# Swap by swap: a nanobody against a KTSC domain-containing protein

The target is a KTSC domain-containing protein from an unclassified Pseudomonas.

Target sequence: MQRYKNLSGESGVIAFEIREGAILIEFHDQSLYLYNTEKPGTAALAQLQKLANAGQGLNSYITRHIGKNYFDKIR

Starting nanobody, numbered sequentially along the chain: QVQLVETGGGLVQAGGSLRLSCAASGSTSSLNGAGWFRQAPGKEREFVATINKSGSYTYYADSVKGRFTISRDNGKNMVYLQMHSLKPEDTAIYYCAAQYVGIARSADDVPYWGQGTQVTVSS

Modelled complex:
């Protein structure tokens, strides 16, 4: 897991891991979500990977545009 | 798709207590994060407290730590904020917040808000 830069200082996201065709995203409560090309789909996945690397806007994108459309809640 | 309604606001003297309640309705079974934010006149909406679905994680703004307690009852779709040792600077509109994934510490990350309940603390 790579540490999220958290440029705003206020994000609930703490870490992520980019995989081929997927991303894992971890929040401060230690919840862990898997996103892939099936859910939320290829275009949203690309945006998640872009924002994760950018370190800003990831949490708001998830909450406003992805919602509960994750592939799996790992923990 | 989620509606949030706050109750329990009012006028209280400094040093007093209040308990705020938030009733969630709609597509609530998948909600994870819930919390409270507040907005004083002329100020931006600020974080107060957050709790995850299981209740295993809570987090408080430094200004309220030790005085406020967030809790939830998932069976009733309720989130609570128990406030003790209230100060005039706690005067604000208090907003319930919720989200499906993770938790939020910033108003910009919250997709669902209640209409707010006024808390006024007199000296």
């Amino acid at each position: 897991m790579q540490r999220y830069k958290n440029l705003s200082g206020e994000s609930g996201v703490i870490a992520f891991e980019i995989r081929e065709g997927a991303i894992l995203i971890e929040f401060h409560d230690q919840s862990l979500y898997l996103y892939n090309t099936e859910k939320p789909g290829t275009a949203a996945l690309a945006q998640l990977q872009k924002l994760a690397n950018a370190g800003q806007g990831l949490n708001s994108y998830i909450t406003r545009h992805i919602g509960k459309n994750y592939f799996d809640k790992i923990r | 798709q989620v509606q949030l309604v706050e109750t329990g606001g009012g006028l209280v003297q400094a040093g007093g207590s209040l308990r705020l309640s938030c009733a969630a309705s709609g597509s609530t079974s998948s909600l994870n994060g819930a919390g409270w934010f507040r907005q004083a006149p002329g100020k931006e909406r600020e974080f107060v407290a957050t709790i995850n679905k299981s209740g295993s994680y809570t987090y408080y703004a430094d200004s309220v730590k030790g005085r406020f307690t967030i809790s939830r009852d998932n069976g009733k779709n309720m989130v609570y904020l128990q406030m003790h040792s209230l100060k005039p600077e706690d005067t604000a509109i208090y907003y319930c917040a919720a989200q499906y994934v993770g938790i939020a510490r910033s108003a910009d990350d919250v997709p669902y808000w209640g209409q707010g309940t006024q808390v006024t603390v007199s000296s």

Every structure and every effect on binding here is a computer prediction, not a measurement.

## Trial 1: p.Tyr57Trp

Does p.Tyr57Trp, in CDR2, compromise binding relative to the starting design?

Prediction: No, it roughly matches it. Like tyrosine, tryptophan lies against the target's His28 and Asp29, so another large aromatic ring seems to do the same job. Neighboring contacts shuffle, and the binder's Asn52 loses its hydrogen bond to Asp29. Tyr57 stays.

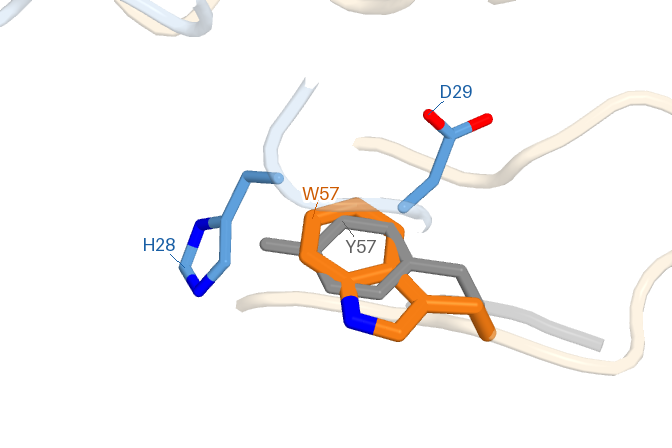
p.Tyr57Trp beside the target's His28 and Asp29, with the old side chain gray, the new one orange and target residues blue. The close-ups each come from a single predicted structure, whose polar contacts are dashed; only those that persist from model to model count as bonds in the text.

## Trial 2: p.Tyr57His

Does p.Tyr57His sacrifice binding strength?

Prediction: Yes, some strength is sacrificed. The smaller ring touches the target's Asp29 and Gln30 but leaves His28. The binder's Tyr59 and Arg105 form hydrogen bonds with His28, apparently without making up for the larger ring. Tyr57 is kept.

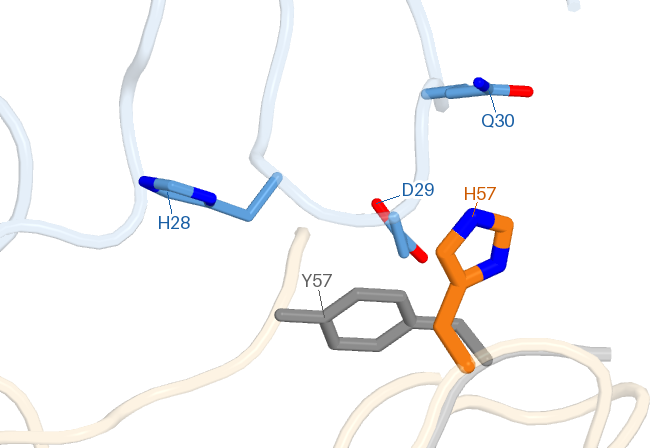
p.Tyr57His with the target's His28, Asp29 and Gln30.

## Trial 3: p.Arg105Gln

Does p.Arg105Gln, in CDR3, improve binding, or is it a liability?

Prediction: It's a liability. Arginine rests against the target's His28, whereas glutamine only grazes His28 and Glu10. Arginine's reach probably matters, and its positive charge may suit the acidic Glu10 nearby. The swap is dropped.

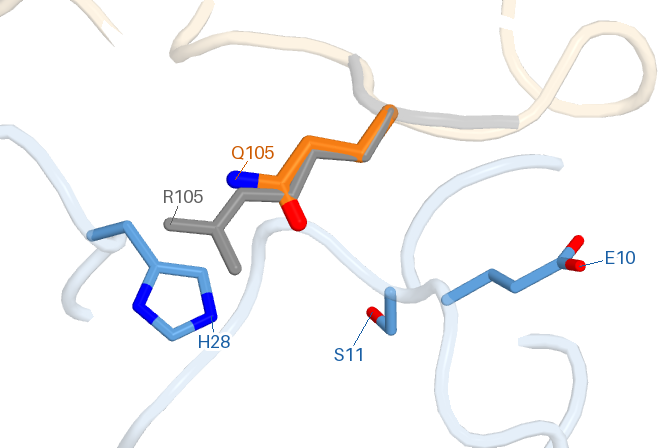
p.Arg105Gln with the target's Glu10, Ser11 and His28.

## Trial 4: p.Asp108Ser

Does p.Asp108Ser, in CDR3, compromise binding relative to the best design so far?

Prediction: No, the two are about level. Either residue bonds to the target's helical Arg64 through a backbone hydrogen bond, which may be why the acidic side chain is dispensable. With nothing gained, Asp108 stays.

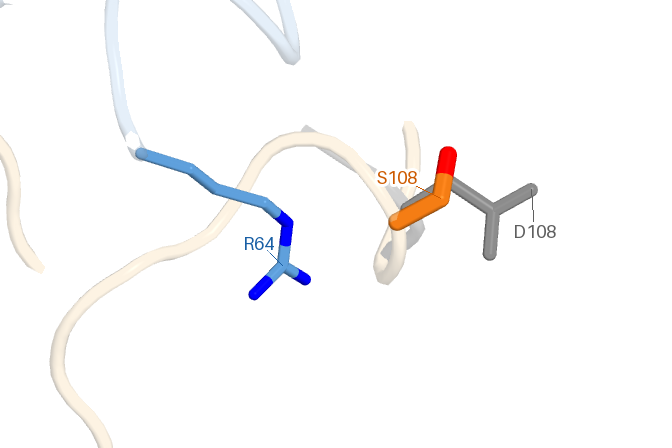
p.Asp108Ser with the target's Arg64.

## Trial 5: p.Ser30Gln

Does p.Ser30Gln, in CDR1, sacrifice binding strength?

Prediction: No, strength is preserved. Serine sits against the target's Lys68, and glutamine hydrogen-bonds to it instead. A bond to a flexible lysine often adds little, since water serves it nearly as well. The binder keeps Ser30.

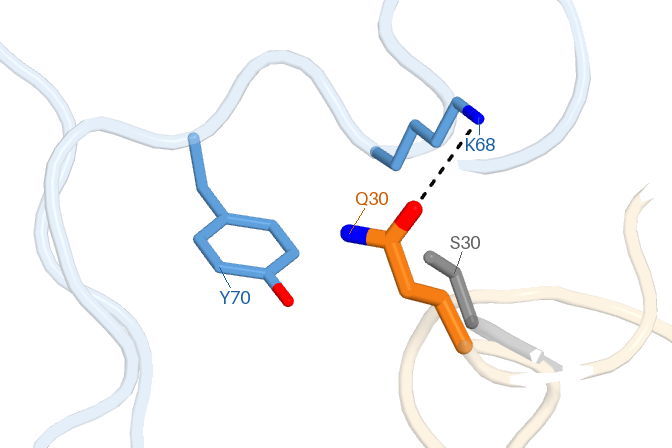
p.Ser30Gln with the target's Lys68 and Tyr70.

## Trial 6: p.Asp108Glu

Does p.Asp108Glu improve binding, or is it a liability?

Prediction: Neither; it's neutral. The backbone hydrogen bond to the target's Arg64 survives again, though the binder's Ser106 sits less closely against Glu10. Side-chain identity seems to matter little at 108, and aspartate remains.

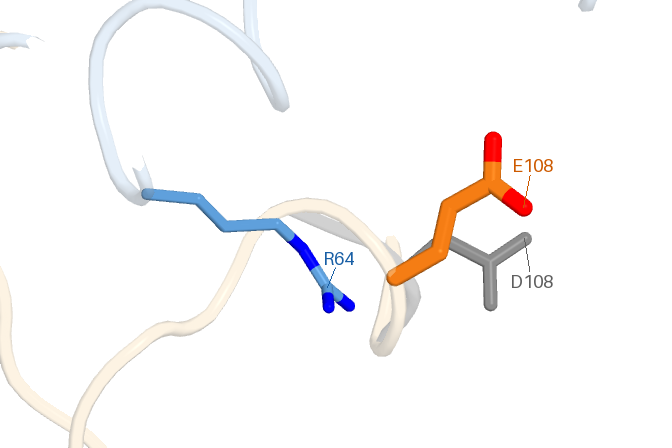
p.Asp108Glu with the target's Arg64.

## Trial 7: p.Tyr100Lys

Does p.Tyr100Lys, in CDR3, compromise binding relative to the best design so far?

Prediction: Yes, severely. Tyrosine lies against Gly67 and Lys68 in a target loop. With lysine, the binder cannot be placed reliably, so there are no new contacts to read. Losing a flat ring and putting a positive charge near Lys68 are both plausible causes. Tyr100 stays.

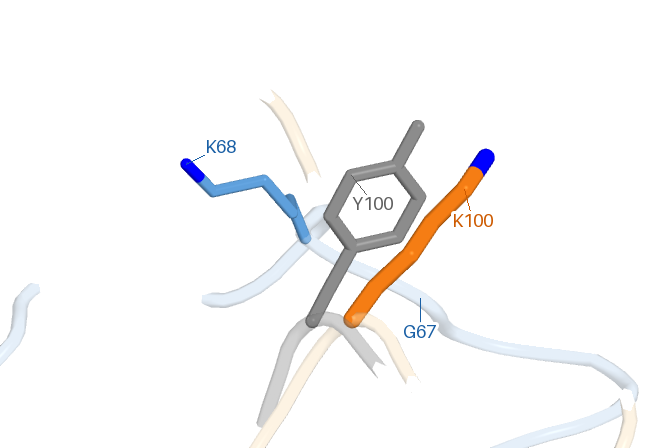
p.Tyr100Lys with the target's Gly67 and Lys68.

## Trial 8: p.Val101Phe

Does p.Val101Phe, in CDR3, sacrifice binding strength?

Prediction: Yes, a great deal. Valine nestles among the target's Phe27, Tyr33, Ile62 and Tyr70, a largely hydrophobic pocket. Phenylalanine trades Tyr70 for Thr63 and Gly67, while the binder's Asn32, Gln99 and Tyr100 lose contacts. The ring is probably too bulky and displaces its neighbors. Valine is retained.

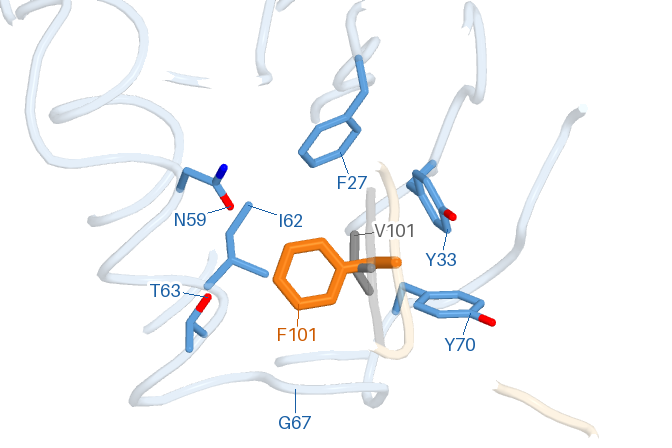
p.Val101Phe among target residues including Phe27, Tyr33, Ile62 and Tyr70.

## Trial 9: p.Ser106Gly

Does p.Ser106Gly, in CDR3, improve binding, or is it a liability?

Prediction: It improves binding. Serine touches and hydrogen-bonds to the target's Glu10, while glycine meets that loop residue through a backbone-to-backbone hydrogen bond. Having no side chain may let the two main chains fit together more comfortably. The swap joins the best design so far.

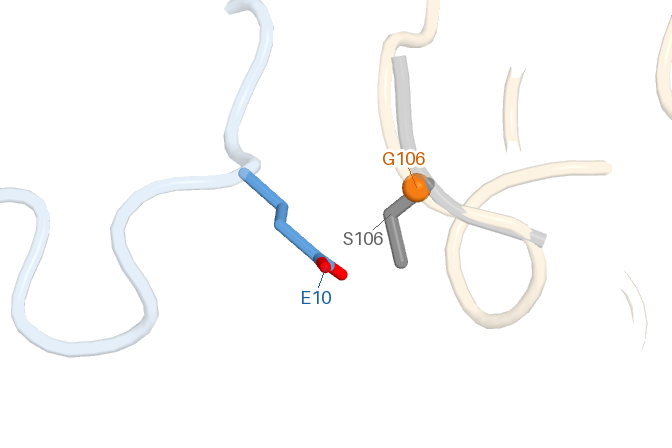
p.Ser106Gly with the target's Glu10.

## Trial 10: p.Gln99Asn

Does p.Gln99Asn, in CDR3, compromise binding relative to the best design so far, now carrying Gly106?

Prediction: Yes, heavily. Glutamine leans on Thr63 in the target's helix, but asparagine, a carbon shorter, finds no lasting partner. Hydrogen bonds from the binder's Asn32 and Asn52 to Asp29, and from Asp108 to Arg64, also vanish. Gln99 may help seat the whole interface, and it stays.

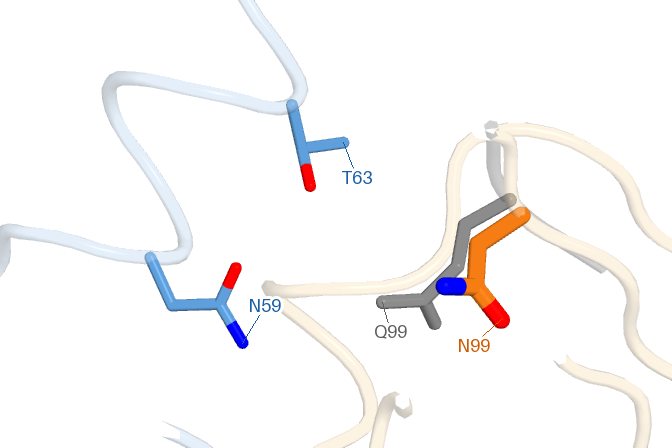
p.Gln99Asn with the target's Asn59 and Thr63.

## Trial 11: p.Val110His

Does p.Val110His, in CDR3, sacrifice binding strength?

Prediction: Yes, the loss is large. Valine's backbone hydrogen-bonds to the target's Arg64, whereas histidine loses that bond and only brushes Thr63. The compact, branched side chain may be what holds this backbone in position. The swap is discarded.

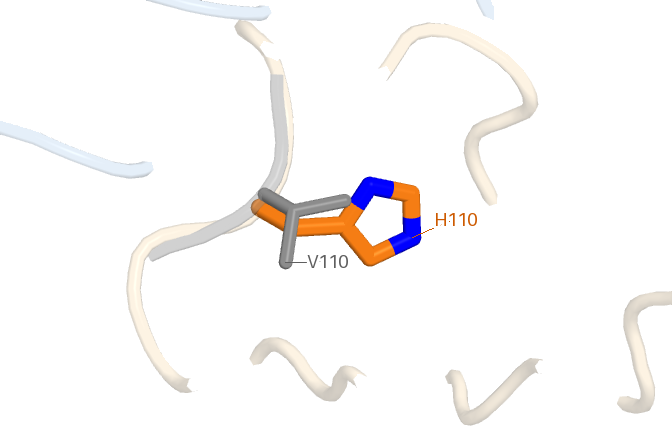
p.Val110His, with no target residue close enough to be drawn.

## Trial 12: p.Arg105Ile

Does p.Arg105Ile improve binding, or is it a liability?

Prediction: It's a liability. Isoleucine gives up arginine's contact with the target's His28 and merely skims Glu10 and Ser11. The binder's Tyr57 gains a hydrogen bond to His28, while Asn52 loses its bond to Asp29. As with glutamine, a shorter, uncharged residue seems a poor substitute. Arg105 remains.

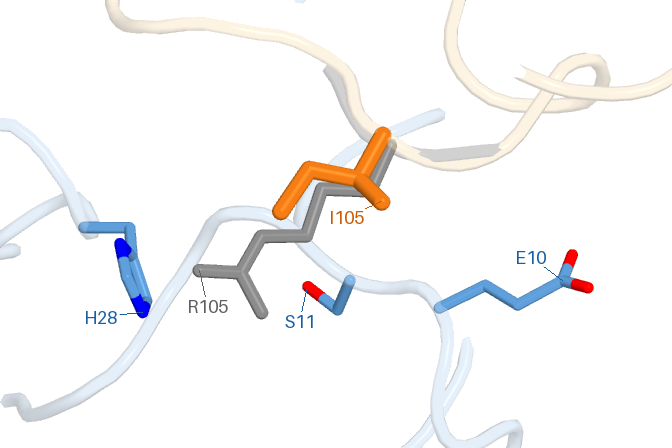
p.Arg105Ile with the target's Glu10, Ser11 and His28.

## Trial 13: p.Asn32Thr

Does p.Asn32Thr, in CDR1, compromise binding relative to the best design so far?

Prediction: No, it comes out about even. Threonine loses asparagine's hydrogen bond to the target's Asp29 and hardly reaches Tyr33. The binder's Gln99, Tyr100 and Asp108 lose contacts too, so the contacts don't explain the tie. Asn32 is kept.

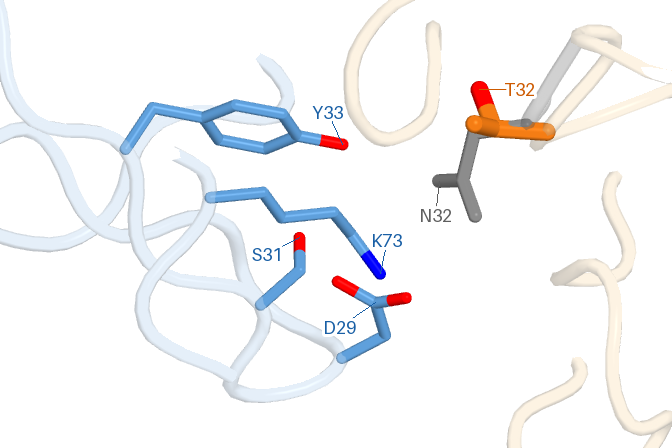
p.Asn32Thr with the target's Asp29, Ser31, Tyr33 and Lys73.

## Trial 14: p.Asn52Ile

Does p.Asn52Ile, in CDR2, sacrifice binding strength?

Prediction: Yes, a lot of it. Isoleucine still touches the target's Asp29 but cannot hydrogen-bond as asparagine does. The binder's Gln99 also leaves Thr63, though Ile103 and Arg105 gain bonds. The Asn52 bond disappeared harmlessly in trial 1, so the likelier problem is a greasy, branched group against a carboxylate. Asn52 stays.

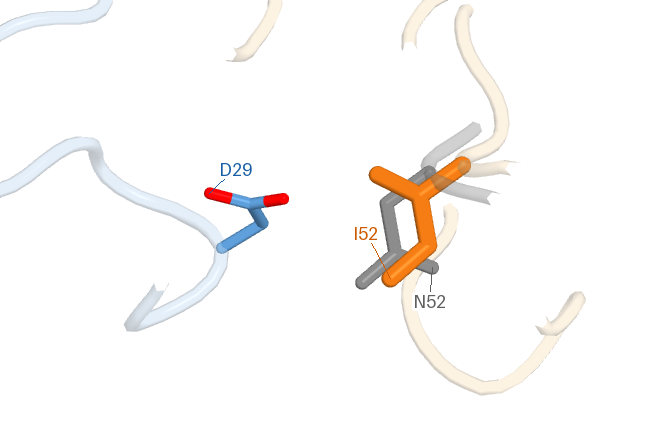
p.Asn52Ile with the target's Asp29.

## Trial 15: p.Gly106Glu

Does p.Gly106Glu improve binding, or is it a liability?

Prediction: It's a liability. Glutamate hydrogen-bonds to the target's Ser8 and lies against Glu10, but glycine's backbone-to-backbone bond is gone. New bonds from the binder's Ile103 and Arg105 don't compensate. Like charges may repel here, and serine's showing suggests that even a small side chain has a cost. Glycine stays.

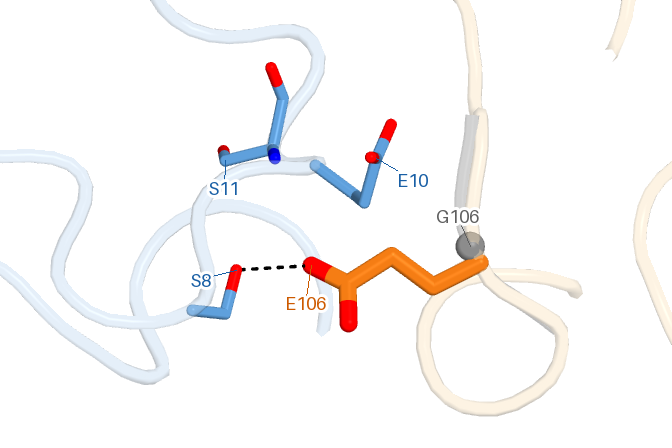
p.Gly106Glu with the target's Ser8, Glu10 and Ser11.

## Trial 16: p.Tyr57Asn

Does p.Tyr57Asn compromise binding relative to the best design so far?

Prediction: Yes, by a wide margin. Asparagine keeps tyrosine's contact with the target's Asp29 but not with His28, and the binder's Asn52, Gln99 and Tyr100 lose contacts as well. Together with tryptophan and histidine, this suggests that position 57 needs a ring big enough to span both target residues. Tyrosine remains.

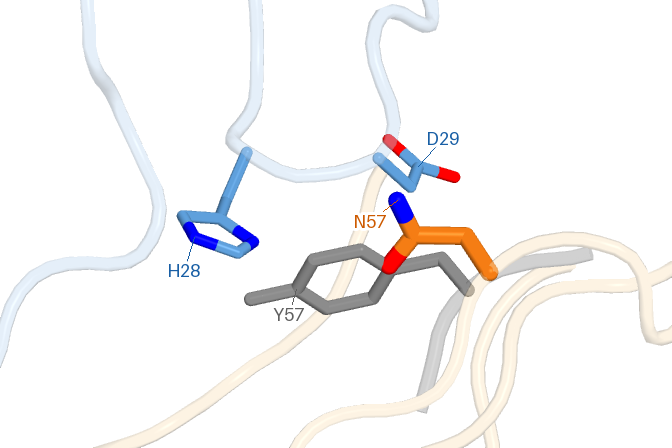
p.Tyr57Asn with the target's His28 and Asp29.

## Trial 17: p.Ser27Gln

Does p.Ser27Gln, in CDR1, sacrifice binding strength?

Prediction: No, strength is essentially unchanged. Both residues only graze the target's Lys68, and contacts elsewhere shift modestly. The position is probably too peripheral to matter much, and Ser27 is left in place.

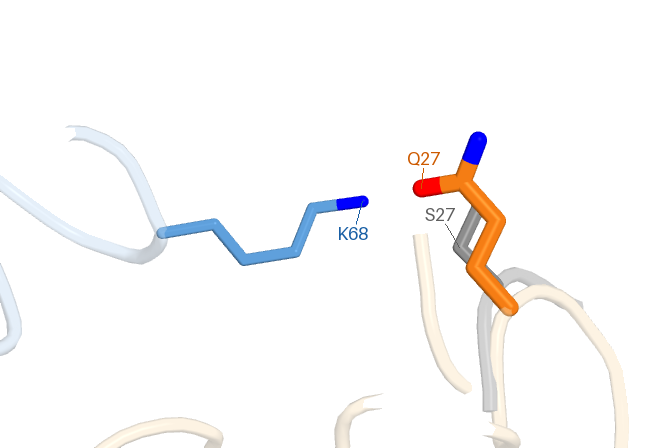
p.Ser27Gln with the target's Lys68.

## Trial 18: p.Asp109Glu

Does p.Asp109Glu, in CDR3, improve binding, or is it a liability?

Prediction: It improves binding. Aspartate hydrogen-bonds to the target's Asn59 and the backbone of Ser60, with its own backbone bonded to Thr63. Glutamate gives up Ser60, keeps the others, and reaches Ser11 and the backbone of Gly12. The extra carbon seems to let it bridge the target's helix and a neighboring loop. The binder's Ile103 also gains a backbone bond to Asn59. Glu109 is carried forward alongside Gly106.

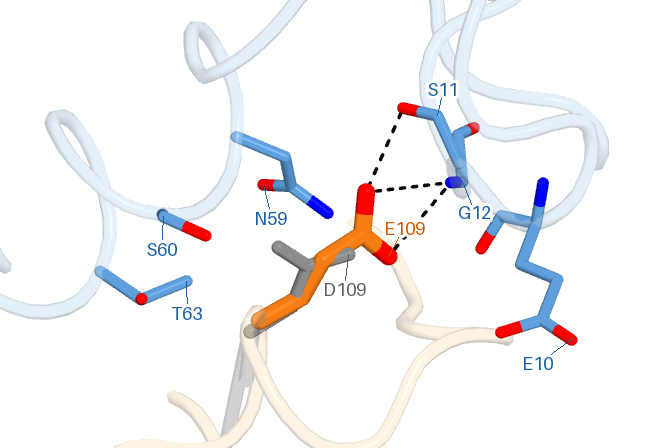
p.Asp109Glu with the target's Glu10, Ser11, Gly12, Asn59, Ser60 and Thr63.

## Trial 19: p.Asn32Tyr

Does p.Asn32Tyr compromise binding relative to the best design so far?

Prediction: No, it's an improvement. Tyrosine preserves asparagine's hydrogen bond to the target's Asp29 and also settles against Asp29, Ser31 and Lys73. The binder's Ile103 shifts from Gly12 and Asp29 to His28. Since threonine lost the bond at no apparent cost, the gain probably comes from the surface the ring covers. Tyr32 is adopted.

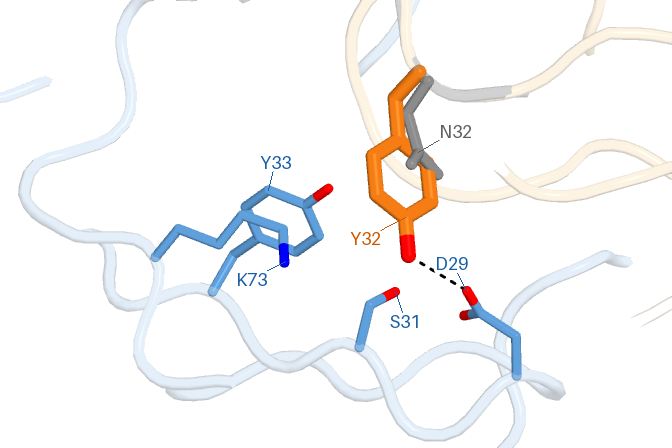
p.Asn32Tyr with the target's Asp29, Ser31, Tyr33 and Lys73.

## What this target wants from a binder

The best design overall combines p.Asn32Tyr, p.Ser106Gly and p.Asp109Glu. It is predicted to bind far better than the start, with a confidently modelled interface.

Final sequence: QVQLVETGGGLVQAGGSLRLSCAASGSTSSLYGAGWFRQAPGKEREFVATINKSGSYTYYADSVKGRFTISRDNGKNMVYLQMHSLKPEDTAIYYCAAQYVGIARGADEVPYWGQGTQVTVSS

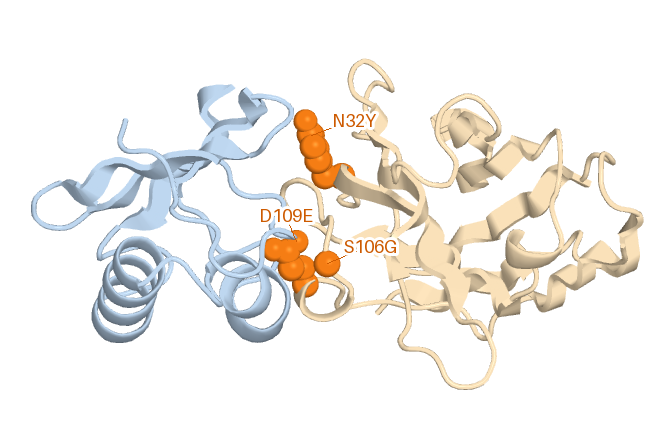
The final complex, with the target pale blue, the binder pale orange and side chains that differ from the start as orange spheres.

CDR3 carries most of the modelled interface. The predictions favor a compact hydrophobic Val101 in the pocket formed by the target's Phe27, Tyr33, Ile62 and Tyr70, flanked by an aromatic Tyr100 against Lys68. Along the target's helix, they favor Gln99 for reaching Thr63 and Val110 for its backbone bond to Arg64. At the loop from Glu10 to Gly12, they favor a long, basic Arg105, a flexible Gly106 and a Glu109 that bridges to the target's Asn59.

Around the target's His28 and Asp29, the predictions favor a large aromatic at binder position 57, a polar Asn52 and a broad Tyr32. Binder positions 27, 30 and 108 tolerate the polar swaps tried. The changes they disfavor are extra bulk at 101 or 110, lysine at 100, shorter side chains at 57, 99 or 105, a hydrophobic residue at 52 and an acidic one at 106.